Nanobody Edits at a Strand-Rich Surface of a *Caballeronia arvi* Reductase C-Terminal Domain-Containing Protein

The chemical problem at this site was one of grip. The target, the reductase C-terminal domain-containing protein from *Caballeronia arvi* (possibly one domain of it), presented strands whose backbone groups could pair with a binder, but many of the side chains around them were small. A binder therefore had to satisfy exposed backbone, cover modest nonpolar patches, and accommodate scattered charges.

The target sequence was: MAGIPRAGDAVFARTSPEDSGATVLHVRGDLLVGVETINRPRNFLLARTAINRGQRLDVDLFGQGAQPLNAALL

The starting nanobody, the first parent sequence, was: QVQLQESGGGLVQPGGSLRLSCAASGFTFPINYMGWFRQAPGKEREFVAASILGDAITNYADSVKGRFTISTDNAKNTVYLQMNSLNSGDTAVYYCAADTSDVIAINRPGWIEYWGQGTQVTVSS

In silico complex, binder last:
């Protein structure tokens, strides 16, 4: 886990059952405030950096499962 | 035909415990998400707990953290909710939820496609 999520934050999960991979993002409005991952070390590092920089998440683009995480960071 | 079947609800005294079960059947795709929501009379359905990829990641509403535990038996496509230290605020219909999508908002009911019929949990004072 990176970041400090709070009650009421939306929790988005992207999963890949084929390799037991998951990326879970905590979002407050459009602000990325937390990340958890399994088998997705690049996503963890990208999200941790984005949280530290106060970056926003394009939730609709992240919701389009095929888009890489860096494409949805603003 | 896709079905989610809850069981284990009932009447319990304050401080008591219950264990809910939800068995999934008829799914043709892996179930990436299973979870529990609840709805008290006159209130909106609220998130309780979620299990992602067979308990690889779990998430809880703040109101139940430390009291409730979600777990899964992937071989049986079954999710459980162990509820301890129950109080009157836990009285509600508890709904099992599941989704096969690879992206979901786990704590937003409008994002979830499959629901059980609900099981009543009543904590009597």
């Amino acid at each position: 886990m990176a970041g400090i999520p709070r009650a009421g934050d939306a929790v988005f999960a992207r999963t890949s059952p084929e390799d037991s991979g998951a990326t879970v993002l905590h979002v407050r409005g459009d602000l990325l405030v937390g990340v958890e991952t399994i088998n997705r070390p690049r996503n963890f590092l990208l999200a941790r950096t984005a949280i530290n920089r106060g970056q926003r998440l394009d939730v609709d683009l992240f919701g389009q499962g095929a888009q890489p995480l860096n494409a949805a960071l603003l | 035909q896709v079905q989610l079947q809850e069981s284990g609800g009932g009447l319990v005294q304050p401080g008591g415990s219950l264990r809910l079960s939800c068995a999934a059947s008829g799914f043709t795709f892996p179930i990436n998400y299973m979870g529990w929501f609840r709805q008290a009379p006159g209130k909106e359905r609220e998130f309780v707990a979620a299990s992602i990829l067979g308990d690889a990641i779990t998430n809880y509403a703040d109101s139940v953290k430390g009291r409730f535990t979600i777990s899964t038996d992937n071989a049986k496509n079954t999710v459980y909710l162990q509820m301890n230290s129950l109080n009157s605020g836990d009285t509600a219909v508890y709904y099992c939820a599941a989704d096969t999508s690879d992206v979901i908002a786990i704590n937003r009911p409008g994002w979830i496609e499959y629901w059980g019929q609900g099981t009543q949990v009543t904590v009597s004072s």

Residues were numbered sequentially along each chain, not by an antibody scheme. Every structure and every change in binding described here was computed, and none was confirmed by measurement.

In the starting model, CDR3 of the binder ran along the target strand from Ala10 to Thr15. Binder residues Asp102, Ile104 and Ile106 shared backbone-to-backbone hydrogen bonds with target Thr15, Ala13 and Val11. CDR2 residues Leu53 and Ile57 covered a neighbouring patch that included target Ala22, Val24 and Ile38, while CDR1 residues Pro30 and Asn32 lay near target Pro17.

1. Under the edit Ile106 to Gln, in CDR3, the interface with the target was predicted to become much weaker. Ile106 had paired backbone to backbone with target Val11 and rested its side chain on the same residue. The variant could not be placed reliably, so its new contacts were unknown. Polar glutamine was probably a poor substitute for a nonpolar side chain beside valine. The parent sequence was retained.

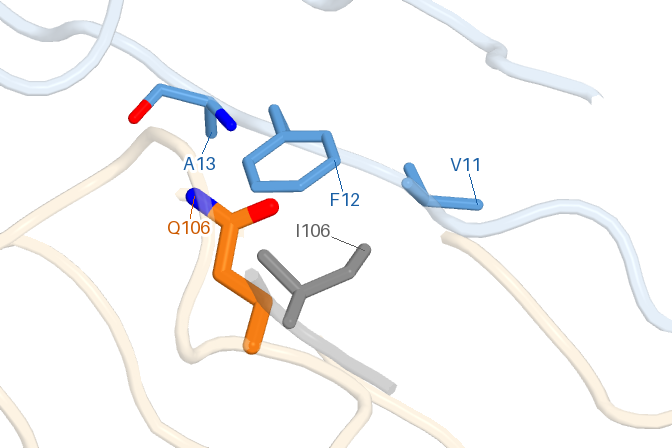
Close-up of Ile106 to Gln laid onto the earlier design's pose, with the old side chain in gray, the new one in orange, and target residues Val11, Phe12 and Ala13 in blue. These views use one predicted model apiece and draw its polar contacts as dashes; the text follows the consensus of the predictions, so the two can differ.

2. Summed up in a word, the combination of Pro30 to Phe (CDR1), Ile57 to Leu (CDR2) and Val103 to Lys (CDR3) was worse, by a large predicted margin. Pro30 had touched target Pro17, Ile57 had covered Val24, Glu36 and Ile38, and Val103 had sat against Arg14, Phe62 and Gly63. No trustworthy pose emerged for the variant. Lysine near Arg14 may have brought like charges together, but the three edits could not be separated. The parent sequence stood.

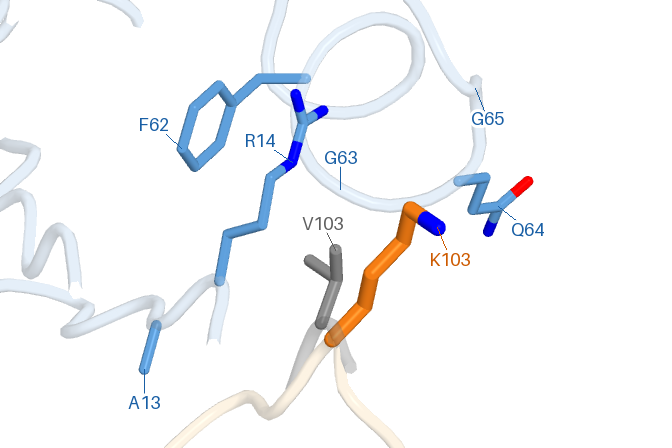
Close-up of Val103 to Lys, with target residues Ala13, Arg14, Phe62, Gly63, Gln64 and Gly65.

3. Engineered into the parent sequence, the CDR3 pair Asp102 to Tyr and Arg108 to His was predicted to loosen binding to the target. Asp102 had paired backbone to backbone with target Thr15, while the Arg108 side chain had hydrogen-bonded to the backbone of Gly8 and lain against Ala10. The variant's contacts could not be modelled with confidence, which left the cause, and the share of each edit, open. The parent sequence was unchanged.

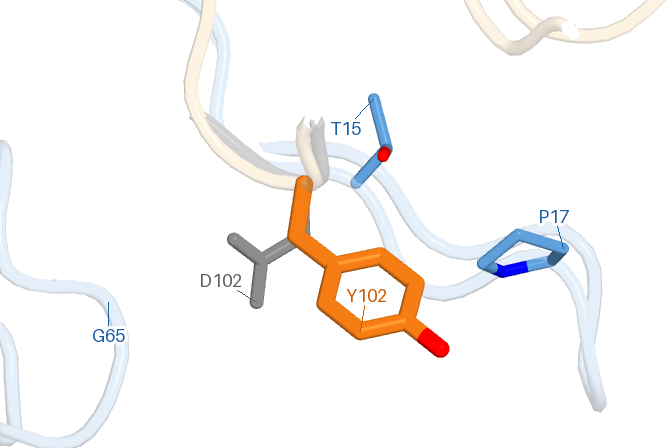
Close-up of Asp102 to Tyr, with target residues Thr15, Pro17 and Gly65.

4. Under the single edit Arg108 to Phe, the interface was predicted to become weaker. At this CDR3 position, arginine had reached the backbone of target Gly8 through a side-chain hydrogen bond and had also covered Ala10. The model did not settle on a dependable pose for phenylalanine. Its side chain cannot form such a hydrogen bond, which probably contributed to the loss. The parent sequence was kept.

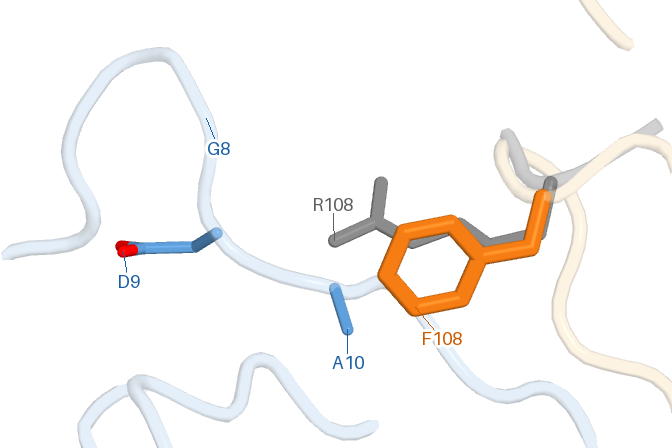
Close-up of Arg108 to Phe, with target residues Gly8, Asp9 and Ala10.

5. In a word, the CDR3 triple edit of Asp102 to Tyr, Val103 to Lys and Asn107 to Val was worse, and the predicted loss was large. Beyond the contacts already described for Asp102 and Val103, the Asn107 side chain had hydrogen-bonded to the backbone of target Asp9 and Val11. Valine has no side-chain group for those bonds, a likely but unisolated part of the loss. The variant's own pose was too uncertain to interpret, and the parent sequence remained in place.

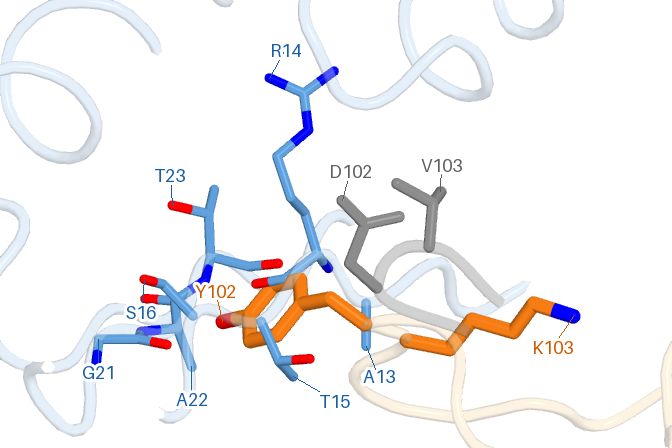
Close-up of Asp102 to Tyr and Val103 to Lys laid onto the earlier design's pose, with target residues Ala13, Arg14, Thr15, Ser16, Gly21, Ala22 and Thr23.

6. Engineered into the parent sequence, Asp102 to Glu was predicted to preserve binding to the target. The backbone pairing with target Thr15 survived, and the backbone of Glu102 gained a further hydrogen bond to that residue. Aspartate and glutamate are both acidic, so the edit left the chemical character of the position largely intact. With no clear gain, the variant was not carried forward.

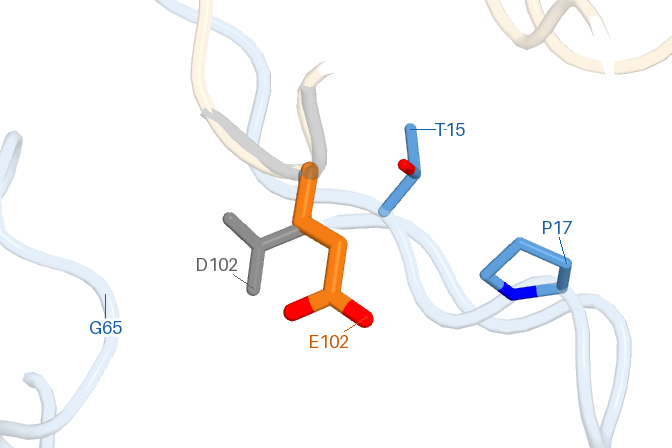
Close-up of Asp102 to Glu, with target residues Thr15, Pro17 and Gly65.

7. Under Asn59 to His (CDR2) together with Asp102 to Glu (CDR3), the interface was predicted to become neither stronger nor weaker. Asn59 had only grazed target Val11 and His26, whereas His59 hydrogen-bonded to Glu36. Glu102 kept its bonds to Thr15 but lay close to Glu18, an unfavourable pairing of like charges. Asn32 and Ile57 also lost contacts with Thr15 and Glu36, respectively, which may have offset the new bond. The parent sequence was retained.

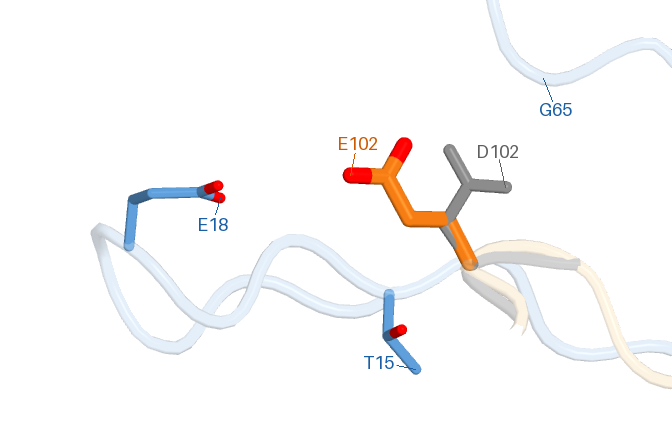
Close-up of Asp102 to Glu in the paired variant, with target residues Thr15, Glu18 and Gly65.

8. Summed up in a word, Asp102 to Arg was better, according to the prediction. Arg102 preserved the backbone pairing with target Thr15, added a second backbone hydrogen bond to it, and formed a salt bridge with Glu18. Replacing an acidic side chain with a basic one near a target glutamate offered a plausible reason for the gain. This variant became the new parent sequence.

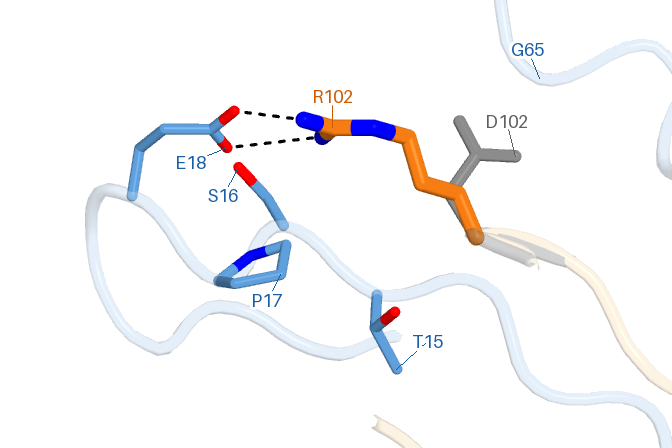
Close-up of Asp102 to Arg, with target residues Thr15, Ser16, Pro17, Glu18 and Gly65.

9. Engineered into the new parent sequence, Arg102 to Lys with Val103 to Ala was predicted to loosen binding to the target. Lys102 kept the salt bridge with Glu18 and the backbone pairing with Thr15, but the additional backbone hydrogen bond disappeared. Ala103 touched only Gly63, where valine had also reached Arg14 and Phe62. The smaller side chain probably covered less of the target, although the edits were not tested apart. The Arg102 parent was kept.

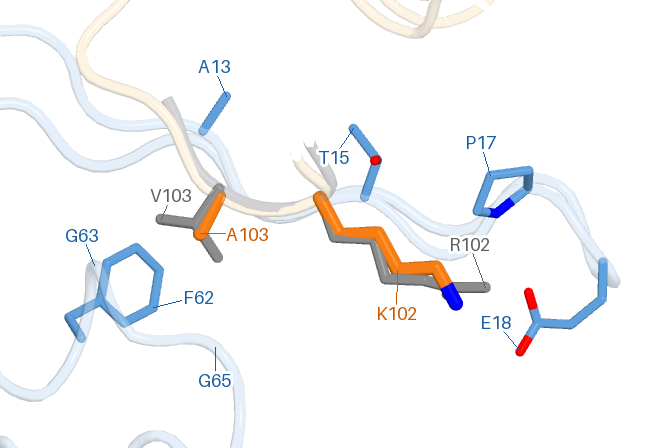
Close-up of Arg102 to Lys and Val103 to Ala, with target residues Ala13, Thr15, Pro17, Glu18, Phe62, Gly63 and Gly65.

10. Under Asn32 to Arg (CDR1) and Ile52 to Val (CDR2), the interface was predicted to become neither stronger nor weaker. Arg32 gained hydrogen bonds to target Thr15, including its backbone, and covered Pro17, where asparagine had made only marginal contact. Val52 settled against Ala13. Elsewhere, Asp62 lost its contact with Ala7, and Arg102 lost a backbone hydrogen bond to Thr15. These losses may have cancelled the gains, and the parent sequence stayed as it was.

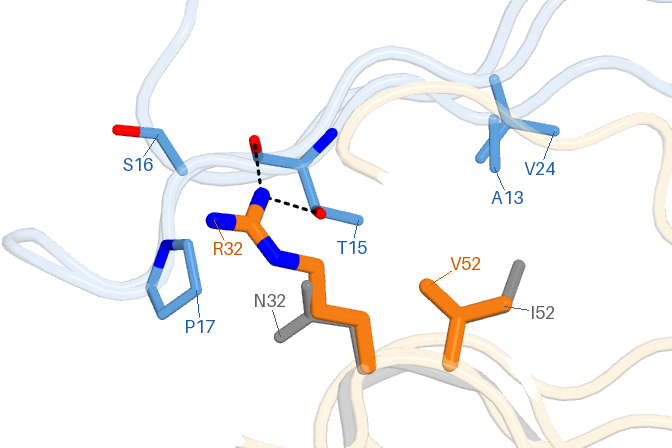
Close-up of Asn32 to Arg and Ile52 to Val, with target residues Ala13, Thr15, Ser16, Pro17 and Val24.

11. In a word, Ile106 to Gln, now tested beside Arg102, was worse, again by a large predicted margin. Ile106 had still combined backbone pairing with nonpolar contact at target Val11. The glutamine variant again lacked a reliable pose, so the lost contacts could not be traced individually. The polarity of glutamine remained the simplest explanation. The Arg102 parent was retained.

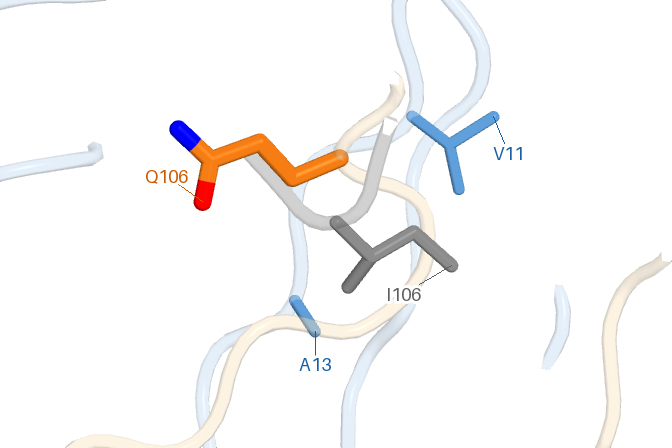
Close-up of Ile106 to Gln laid onto the earlier design's pose, with target residues Val11 and Ala13.

12. Engineered into the parent sequence, the CDR3 edits Ala105 to Val and Ile112 to Trp were predicted to tighten binding to the target. Ala105 had touched Phe12; Val105 reached both Phe12 and Ala10, consistent with its larger nonpolar side chain. Neither residue at position 112 held a steady target contact. Binder Tyr33 gained a side-chain hydrogen bond to the backbone of Ala13 and contacts with Ala13 and Thr15, while Val103 and Trp111 each lost a contact. The pair was carried forward, with credit unassigned.

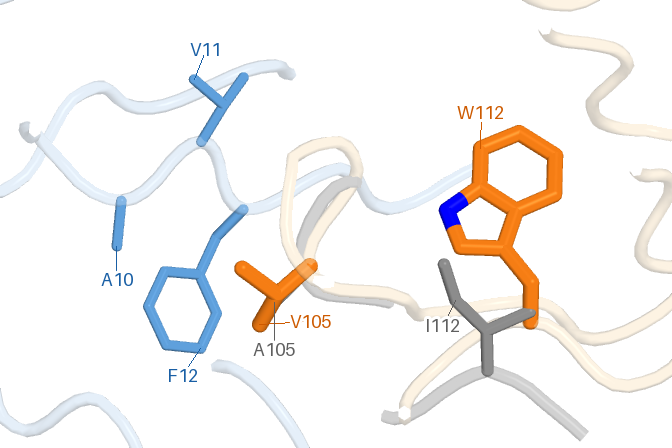
Close-up of Ala105 to Val and Ile112 to Trp, with target residues Ala10, Val11 and Phe12.

13. Under Asp55 to Thr and Ile57 to Met in CDR2, with Ser101 to Arg in CDR3, the interface was predicted to become stronger. Thr55 gained contact with target Gly21, Met57 covered the same four residues as isoleucine (Val24, Glu36, Thr37 and Ile38), and position 101 still only grazed Thr15. Tyr33 added a hydrogen bond to the backbone of Thr15, but Leu53 lost contacts with Thr15 and Ser20. The contacts did not show which edit mattered. All three entered the parent sequence.

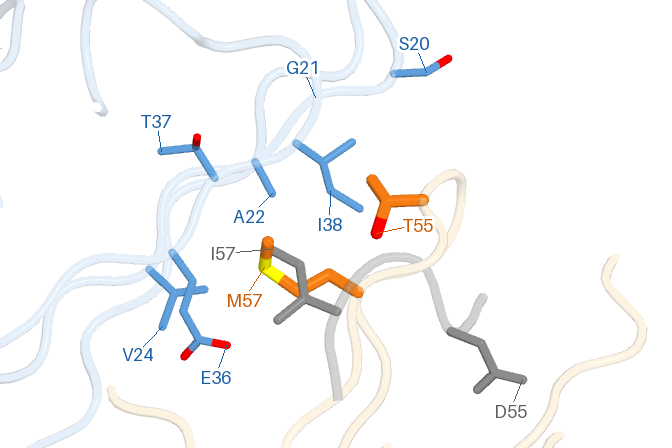
Close-up of Ile57 to Met and Asp55 to Thr, with target residues Ser20, Gly21, Ala22, Val24, Glu36, Thr37 and Ile38.

14. Summed up in a word, Asn32 to Ser was neutral by prediction. Asn32, in CDR1, had rested against target Thr15, and the smaller serine made only fleeting contact there. The limited consequence suggested that this contact contributed little to the modelled interface. The parent sequence kept Asn32.

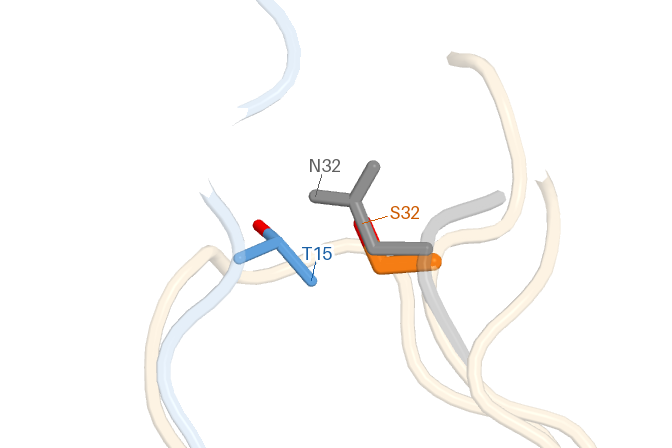
Close-up of Asn32 to Ser, with target residue Thr15.

15. Engineered into the parent sequence, Tyr33 to Asn (CDR1) with Ile52 to Leu (CDR2) was predicted to loosen binding to the target. Tyr33 had hydrogen-bonded to the backbone of Ala13 and Thr15 and covered both residues; Asn33 held no steady contact. Leu52 exchanged Ala22 for Ala13 and Thr15, and Arg102 exchanged its contacts at Gly65 for a salt bridge with Glu18. Loss of the large aromatic side chain was the likeliest cause, though not an isolated one. The parent sequence was kept.

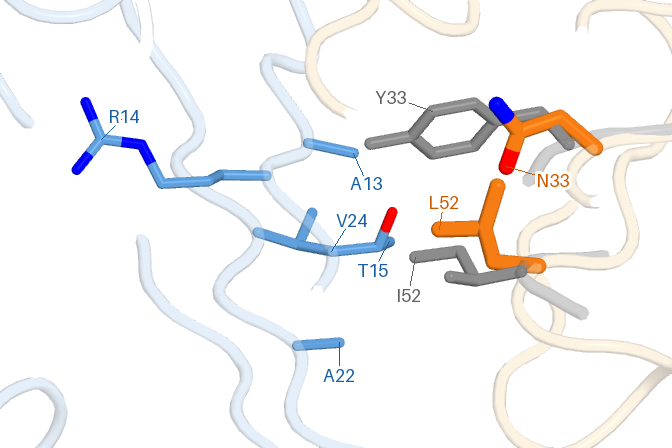
Close-up of Ile52 to Leu and Tyr33 to Asn, with target residues Ala13, Arg14, Thr15, Ala22 and Val24.

16. Under Met57 to Phe, in CDR2, the interface was predicted to become neither stronger nor weaker. Met57 had covered target Val24, Glu36, Thr37 and Ile38, whereas Phe57 retained only Val24 and Glu36. Ile52 also lost Ala22, but the backbone of Arg102 gained a hydrogen bond to Thr15. Both side chains were large and nonpolar, which may explain the small effect. Met57 remained in the parent sequence.

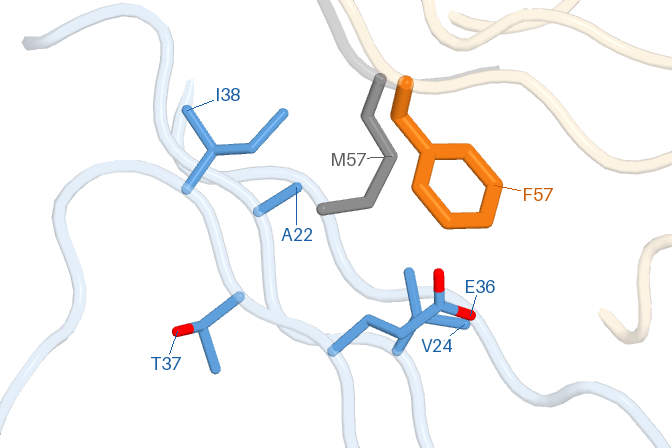
Close-up of Met57 to Phe, with target residues Ala22, Val24, Glu36, Thr37 and Ile38.

17. In a word, the combination of Ala56 to Pro and Asn59 to Lys in CDR2 with Glu113 to His in CDR3 was better, as predicted by the model. Pro56 made firmer contact with target Ile38, and Lys59 formed a salt bridge with Glu36, which asparagine had only brushed. Position 113 had no steady contact before or after the edit, and Arg102 lost its contact with Gly65. The opposite charges at Lys59 and Glu36 offered a plausible, unisolated reason for the gain. All three edits were carried forward.

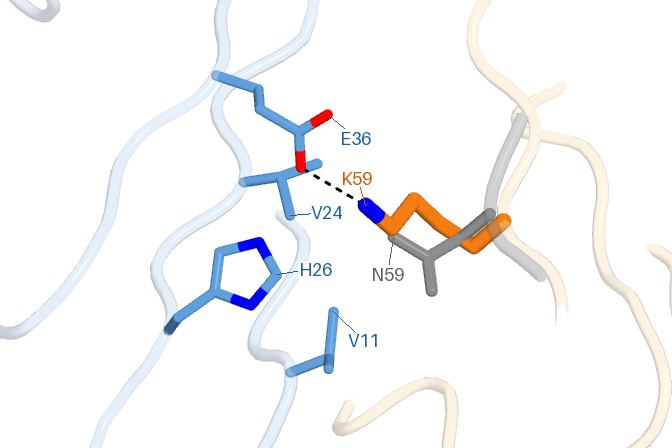
Close-up of Asn59 to Lys, with target residues Val11, Val24, His26 and Glu36.

18. Engineered into the parent sequence, Val105 to Thr was predicted to loosen binding to the target. Val105 had touched Ala10 and Phe12; Thr105 kept Ala10 but lost Phe12. Asn107 gained contact with Ala10, while Arg102 moved away from Arg14. Threonine is similar in size to valine but more polar, so it was probably less suited to the nonpolar surface of Phe12. The parent sequence kept Val105.

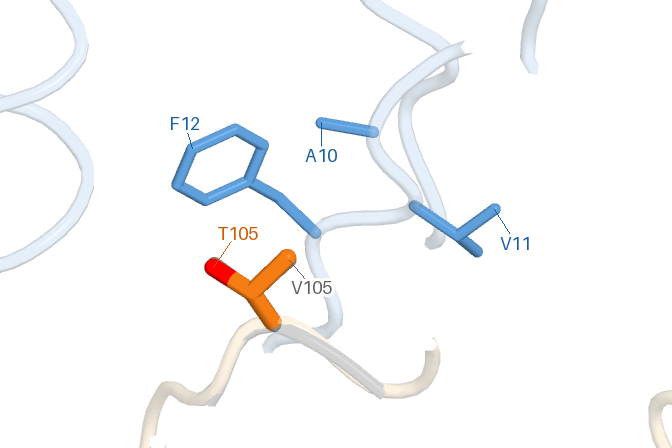
Close-up of Val105 to Thr, with target residues Ala10, Val11 and Phe12.

The best design overall was therefore the parent carrying Thr55, Pro56, Met57, Lys59, Arg101, Arg102, Val105, Trp112 and His113. It was predicted to bind far better than the starting nanobody, through a confidently modelled interface. Its sequence was: QVQLQESGGGLVQPGGSLRLSCAASGFTFPINYMGWFRQAPGKEREFVAASILGTPMTKYADSVKGRFTISTDNAKNTVYLQMNSLNSGDTAVYYCAADTRRVIVINRPGWWHYWGQGTQVTVSS

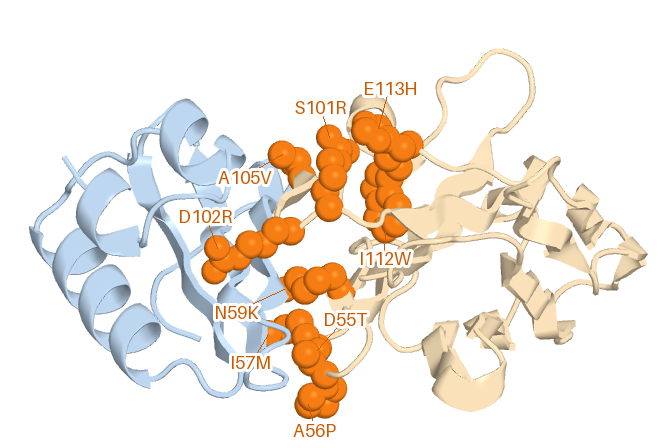
The whole final complex, with the target in pale blue, the binder in pale orange, and side chains that differ from the start shown as orange spheres.

Taken together, the predictions favoured a binder whose CDR3 paired with the target strand through its backbone while its side chains matched the local surface. Position 106 called for a nonpolar side chain at Val11: isoleucine served, and glutamine failed in two backgrounds. At 105, valine suited Phe12 better than threonine did. Arginine was favoured at 108, where its side chain reached the backbone of Gly8. It was also favoured at 102, although its salt bridge with Glu18 was absent from the final model, where contacts with Thr15 and Gly65 remained.

Other lessons were less certain because edits came together. The predictions supported keeping Val103, Asn107 and Tyr33, and placing lysine at 59 opposite Glu36. Position 57 accepted methionine or phenylalanine, so a large nonpolar side chain appeared sufficient there. Position 32 tolerated serine, making it a poor place to seek large gains. The benefits of Thr55 and Pro56 were not isolated, and the edits at 101, 112 and 113 offered no firm contact to explain a benefit. The clearest features to avoid were a polar side chain at 106 or 105 and the loss of arginine at 108.